Researcher: A phenylalanine on a helix sits amid the site this nanobody covers on its target, a helix-turn-helix protein from Desulfovibrionaceae.

The target is: MINQTSDSAQAPFTAETIPTHFLRRAWMENIGLTNVKLAKRFDLTPARVSSIIRGGECPQKYIDILRKEYEMPEDLLPDRSIEKPGPKPKTK

The starting nanobody is: QLQLVESGGGLVQAGGSLRLSCTASGSSDLMGWFRQGPGKEREFVAVIAKESGDTYYVDSVKGRFTISRDNAKNTLYLQMNSLKSEDTAVYYCAAIDVRRVIYYYWGKGTRVTVSS

Predicted complex (target, then binder):
């Protein structure tokens, strides 16, 4: 006997196997947002914007703009810059 | 409620070709194909964006499968060439909405069997 409730409650293979950058670009296209437009808004080159949108490091300030000004869905926001090895906070 | 109906599955010899179709009752931001092989989880195969026509494929099907879409007919296609026994699966059409949250609509699937 197949449990209908169990099947309908299962999460699909959501966006886990589709790269988030592809979904992000599709969303941008739907609202007419291009890398050139973002480059002007971010004061960056289109190539730098393309790197960010494809999953490169994204400084928090640009994530904030995407979220607040463009209302990009939370699941589609670029990841914040990966914390690099560097000076640790000084112990006081 | 978006409805998806797949067709075109069947039995084919290794090295052969099949073309799958999926007719949708409406439009969505993305459409794609997923598949579930025997004893396996459902996996991504290919996706196409409605506006740009951009495509993305899982590595195992690159160069062999071609996804395409006829927006006037709300119909999605998957041309499968050089089929291998590993391609045996139930193939599912999916429509994906990304406007507010990522949401999937699924068809019931069409079976593809590739014989040696």
């Amino acid at each position: 006997m197949i449990n209908q409730t169990s099947d309908s409650a299962q999460a699909p293979f959501t966006a886990e196997t589709i790269p988030t950058h592809f979904l992000r670009r599709a969303w941008m296209e739907n609202i007419g947002l291009t890398n050139v437009k973002l480059a002007k808004r971010f004061d960056l080159t289109p190539a730098r914007v393309s790197s960010i949108i494809r999953g490169g490091e994204c400084p928090q300030k640009y994530i904030d703009i995407l979220r607040k000004e463009y209302e990009m869905p939370e699941d589609l926001l670029p990841d914040r810059s990966i914390e690099k090895p560097g000076p640790k906070p000084k112990t006081k | 409620q978006l409805q998806l109906v797949e067709s075109g599955g069947g039995l084919v010899q290794a090295g052969g070709s099949l073309r799958l179709s999926c007719t949708a009752s409406g439009s969505s931001d993305l459409m794609g194909w997923f598949r579930q092989g025997p004893g396996k989880e459902r996996e991504f195969v290919a996706v196409i964006a409605k506006e740009s026509g951009d495509t993305y494929y899982v590595d195992s099907v690159k160069g062999r499968f071609t996804i395409s879409r006829d927006n006037a007919k709300n119909t999605l296609y998957l041309q499968m060439n050089s089929l291998k026994s590993e391609d045996t699966a139930v193939y599912y059409c999916a429509a994906i909405d990304v406007r507010r949250v990522i949401y999937y609509y699924w068809g019931k699937g069409t079976r593809v069997t590739v014989s040696s």

Modeller: All structures and binding outcomes here are computed predictions, not measurements. Numbering is sequential along each chain, not an antibody scheme. Each design modifies the best so far, the baseline.

Researcher: Binder Asp29 hydrogen-bonds to target Asn30, and binder Leu30 rests against target Phe22 and Ala26. What about aspartate 29 to serine with leucine 30 to tyrosine?

Modeller: Predicted binding is weaker. No reliable pose emerges, so contacts cannot explain why.

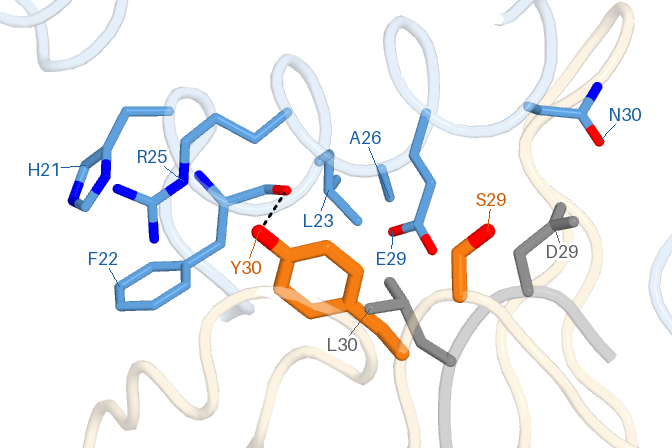
Aspartate 29 to serine and leucine 30 to tyrosine near target Phe22, Ala26 and Asn30, with old side chains gray, new ones orange and target residues blue. Only one of the repeated predictions is pictured each time, with dashes for its possible hydrogen bonds; a bond that most other predictions lack is treated as absent in the text.

Researcher: And valine 101 to glycine? That valine has no consistent target contact.

Modeller: This is expected to help, and becomes the baseline. Gly101 grazes target Pro73, binder Val98 and Ile102 gain target Leu23, and Ile102 also reaches target Asp75. Glycine's flexibility may let its neighbours settle closer.

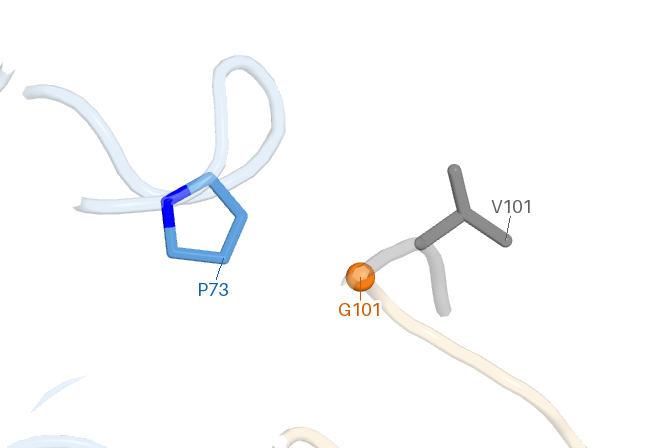
Valine 101 to glycine beside target Pro73.

Researcher: What of aspartate 29 to proline with leucine 30 to tryptophan? The aspartate bonds to target Asn30; the leucine now contacts Phe22, Leu23 and Ala26.

Modeller: The predicted effect is strongly negative, and the pose is uncertain. Proline cannot supply that hydrogen bond, and tryptophan may crowd the helix.

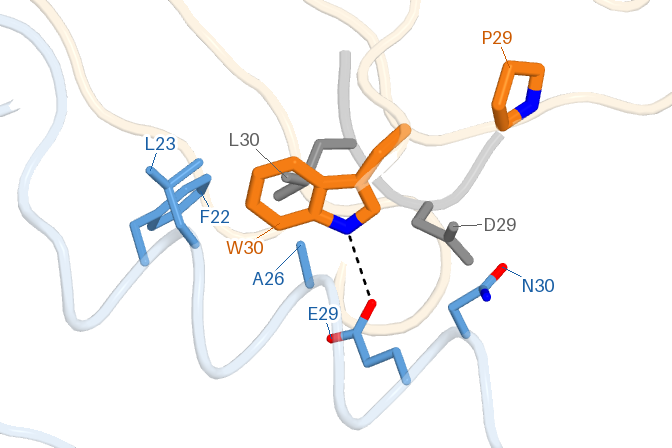
Aspartate 29 to proline and leucine 30 to tryptophan near target Phe22, Ala26 and Asn30.

Researcher: Suppose leucine 30 to phenylalanine, on that same patch, accompanies isoleucine 96 to glutamate, where the isoleucine touches target Ile18?

Modeller: The pair is predicted to be very damaging, again without a dependable pose. Extra bulk or a charge buried against Ile18 could be responsible.

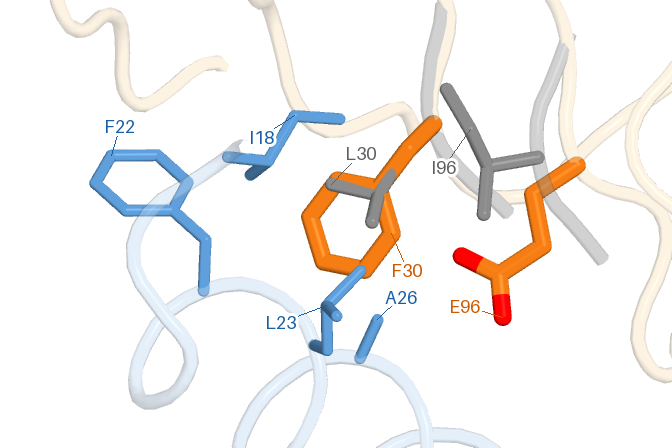
Leucine 30 to phenylalanine and isoleucine 96 to glutamate, overlaid on the earlier pose, near target Ile18 and Phe22.

Researcher: Binder Val47 contacts target Ile18 and Phe22, while binder Arg99 brushes target Trp27, Asn30 and Pro73. How about valine 47 to isoleucine with arginine 99 to serine?

Modeller: They are expected to hurt. Ile47 keeps the same partners and Ser99 loses only the faint Pro73 contact, which explains little.

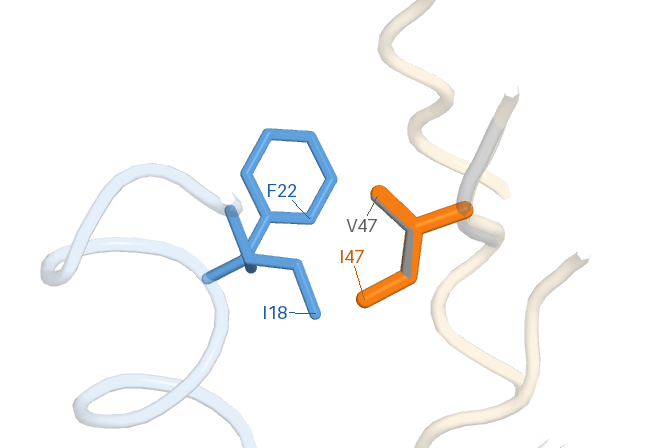
Valine 47 to isoleucine near target Ile18 and Phe22, with the old binder overlaid on the new pose.

Researcher: And aspartate 54 to tryptophan? The aspartate lies against target Phe22 and forms a salt bridge with Arg25.

Modeller: It is predicted to be neutral, so the baseline stays. In a shifted pose, the tryptophan contacts target Phe22 and Arg25, and both it and binder Ser52 hydrogen-bond to target Glu29. Binder Leu30 and Val47 lose Phe22, perhaps cancelling those gains.

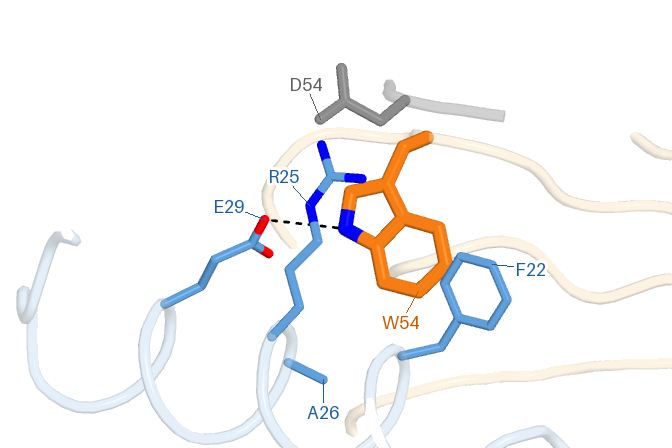
Aspartate 54 to tryptophan near target Phe22, Arg25 and Glu29.

Researcher: What about threonine 55 to serine with valine 98 to methionine? The threonine skims target Phe22; the valine sits against Leu23, Ala26 and Trp27.

Modeller: The predicted effect is negative. Methionine adds target Leu76 and binder Ser52 bonds to target Glu29, but binder Asp54 loses its salt bridge. Added contacts need not mean a better fit.

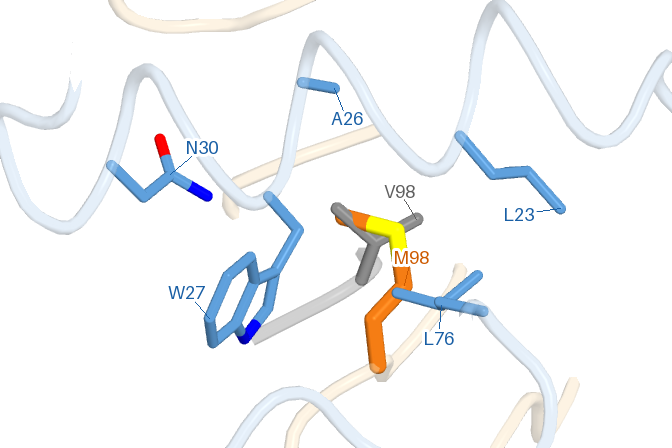
Valine 98 to methionine near target Leu23, Trp27 and Leu76.

Researcher: Binder Ala49 has no stable contact, and binder Asp54 meets target Phe22 and Arg25. How does alanine 49 to lysine with aspartate 54 to serine fare?

Modeller: Predicted binding is stronger, and both carry forward. Lys49 lies along target Phe22 and Ala26 and forms a salt bridge with Glu29, which binder Ser52 also hydrogen-bonds. Ser54 keeps Phe22 but loses Arg25. A more positive surface may suit Glu29, though neither mutation is isolated.

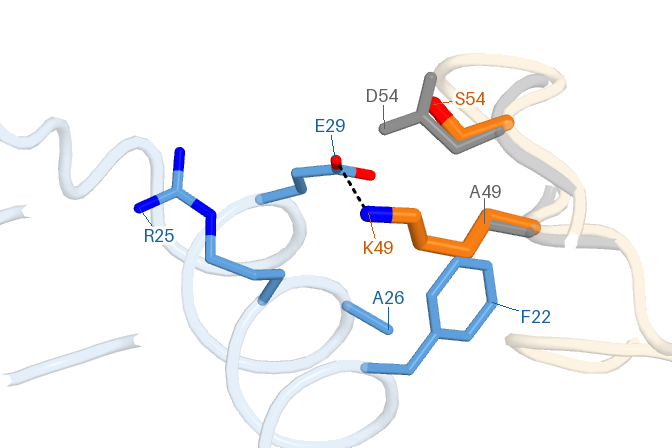
Alanine 49 to lysine and aspartate 54 to serine near target Phe22, Arg25 and Glu29, with the old binder overlaid on the new pose.

Researcher: Then lysine 49 to alanine with glycine 101 to valine? The lysine holds those contacts, and the glycine grazes target Pro73 and Asp75.

Modeller: This is predicted to be highly deleterious. The pose shifts, Ala49 retains only Phe22, and binder Ile102 loses target Leu23 and Asp75, including a backbone hydrogen bond to the latter. That fits the earlier suggestion that glycine helps seat this loop.

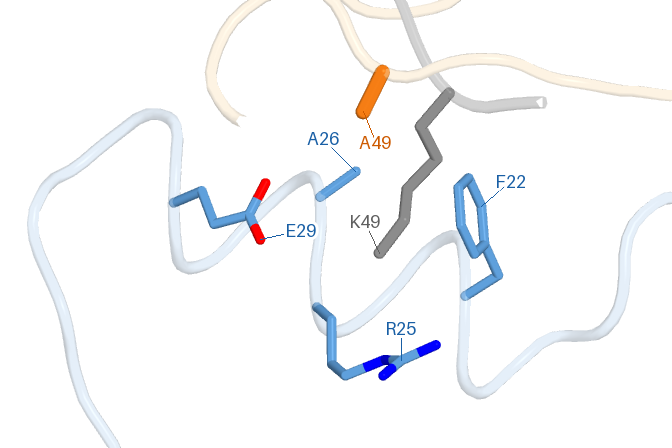
Lysine 49 to alanine near target Phe22, Ala26 and Glu29.

Researcher: Consider arginine 99 to asparagine with isoleucine 102 to tyrosine. The arginine brushes target Trp27, Asn30 and Pro73; the isoleucine contacts Leu23, Asp75 and Leu76 and makes that backbone bond.

Modeller: Predicted binding is much weaker. Asn99 hydrogen-bonds to Trp27 and Tyr102 keeps the packing partners, but the backbone bond disappears, the pose moves and binder Leu30 loses Leu23. The ring may be too bulky here.

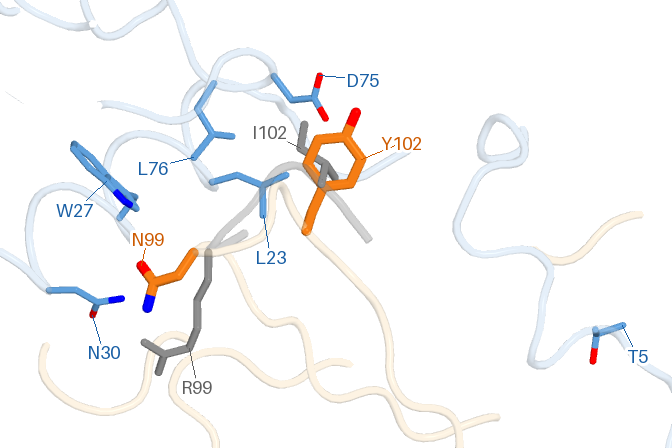
Arginine 99 to asparagine and isoleucine 102 to tyrosine near target Trp27, Asp75 and Leu76.

Researcher: What does arginine 99 to threonine do alone, given those same light contacts?

Modeller: It is expected to hurt. Threonine no longer reaches target Asn30, the pose shifts, and binder Ser52 loses its bond to target Glu29. Arginine may help orient the nanobody despite touching little.

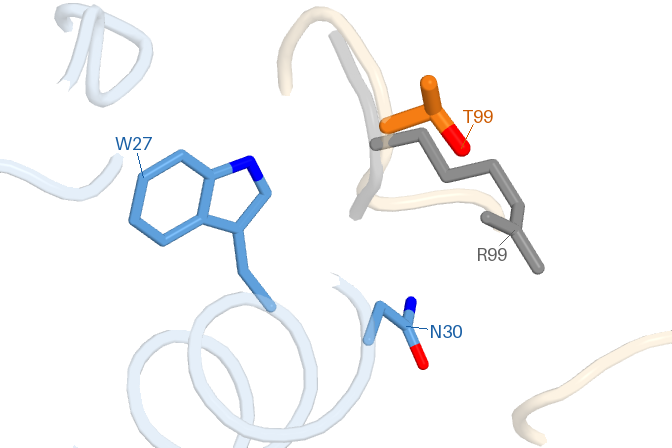
Arginine 99 to threonine near target Trp27 and Asn30.

Researcher: And isoleucine 96 to phenylalanine, where the isoleucine meets target Ile18?

Modeller: The predicted effect is strongly negative. The ring still touches Ile18, so the contacts offer no explanation; its shape may fit poorly.

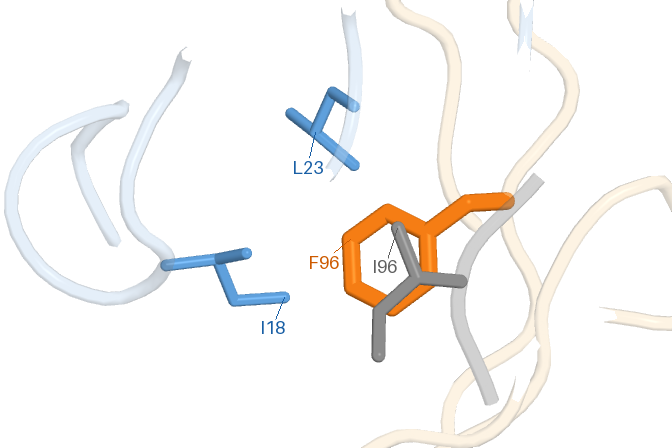
Isoleucine 96 to phenylalanine near target Ile18 and Leu23.

Researcher: How about lysine 49 to alanine with valine 98 to isoleucine? The lysine spans target Phe22, Ala26 and Glu29; the valine meets Leu23, Ala26 and Trp27.

Modeller: The pair is predicted to be tolerated, with little change, and the baseline stays. The pose shifts, Ile98 keeps the valine's partners, and Ala49 only skims Phe22 and Ala26. Either the salt bridge is dispensable or isoleucine compensates.

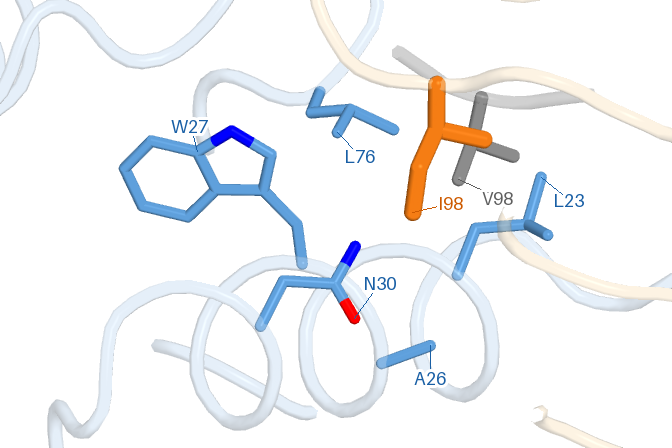
Valine 98 to isoleucine near target Leu23, Ala26 and Trp27.

Researcher: Binder Ile102 engages target Leu23, Asp75 and Leu76, while binder Tyr103 has no regular partner. What of isoleucine 102 to phenylalanine with tyrosine 103 to glutamate?

Modeller: They are predicted to be very damaging. Neither new residue holds a contact, binder Ile96 loses target Ile18, and binder Val98 loses target Leu23. The ring, or the added negative charge, may unseat the loop.

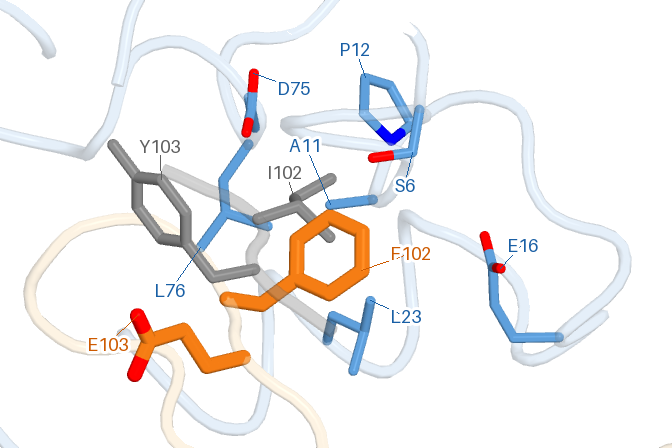
Isoleucine 102 to phenylalanine and tyrosine 103 to glutamate near target Glu16, Leu23 and Asp75.

Researcher: And glutamate 51 to isoleucine with tyrosine 103 to lysine? The glutamate just reaches target Glu29; the tyrosine has no lasting contact.

Modeller: This design is predicted to be advantageous and becomes the baseline. Ile51 rests against target Glu29 and Asn30, while Lys103 finds no steady partner. Removing repulsion between glutamates is plausible, though the lysine's charge could contribute.

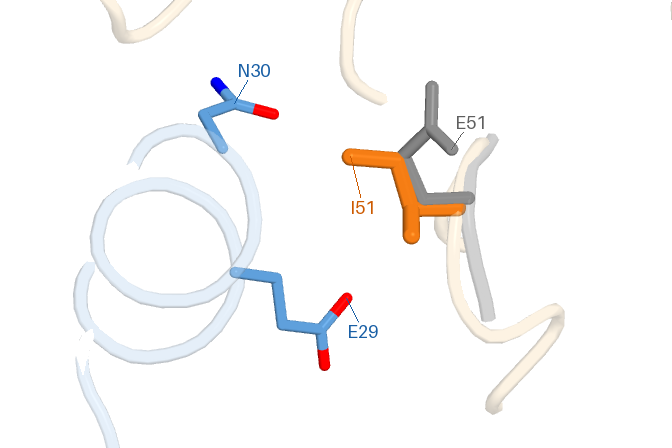
Glutamate 51 to isoleucine near target Glu29 and Asn30, with the old binder overlaid on the new pose.

Researcher: What about valine 47 to glutamine with arginine 100 to leucine? The valine contacts target Ile18 and Phe22; the arginine grazes Pro73.

Modeller: Predicted binding is far weaker. Leu100 still grazes Pro73, but Gln47 loses Ile18 and binder Leu30 loses Phe22, while contacts rearrange along target Glu16 to Ile18. A polar amide probably suits this hydrophobic patch poorly, although losing the arginine may also matter.

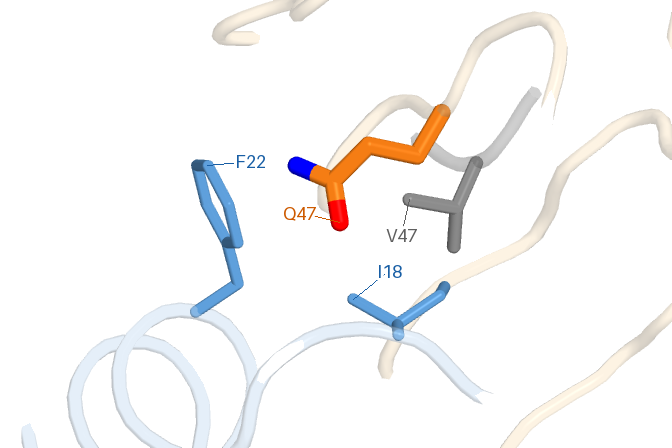
Valine 47 to glutamine near target Ile18 and Phe22.

Researcher: Which design is best overall?

Modeller: The one combining alanine 49 to lysine, glutamate 51 to isoleucine, aspartate 54 to serine, valine 101 to glycine and tyrosine 103 to lysine. Its predicted binding is far stronger than the starting design's, with a confidently modelled interface.

Its sequence is: QLQLVESGGGLVQAGGSLRLSCTASGSSDLMGWFRQGPGKEREFVAVIKKISGSTYYVDSVKGRFTISRDNAKNTLYLQMNSLKSEDTAVYYCAAIDVRRGIKYYWGKGTRVTVSS

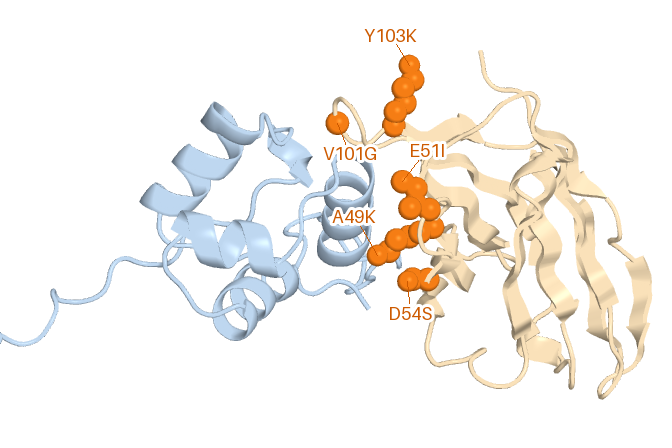
The final complex, with the target pale blue, the binder pale orange and the mutated side chains as orange spheres.

Researcher: So what does this target want from a binder?

Modeller: The predictions favor a hydrophobic centre. Binder Phe34, Phe44, Val47, Ile96 and Tyr104 surround target Ile18, while binder Leu30, Val47 and Tyr56 cover target Phe22. Binder Val98 and Ile102 share target Leu23, reaching Trp27 and Leu76 respectively, and glycine at 101 appears to help Ile102 settle against target Asp75.

Around target Glu29, they favor a binder surface with fewer acids: Lys49, Ile51, a hydrogen-bonding Ser52 and Ser54, though the lysine may be replaceable. They also favor keeping binder Arg99, and binder Asp29 with its bond to target Asn30.

They disfavor aromatic rings at binder positions 30, 96 and 102, and polar side chains at 47 and 96. Of those, only phenylalanine at 96 appears alone, so the other warnings are less certain. At all four positions, the predictions favor modest, branched hydrophobic side chains.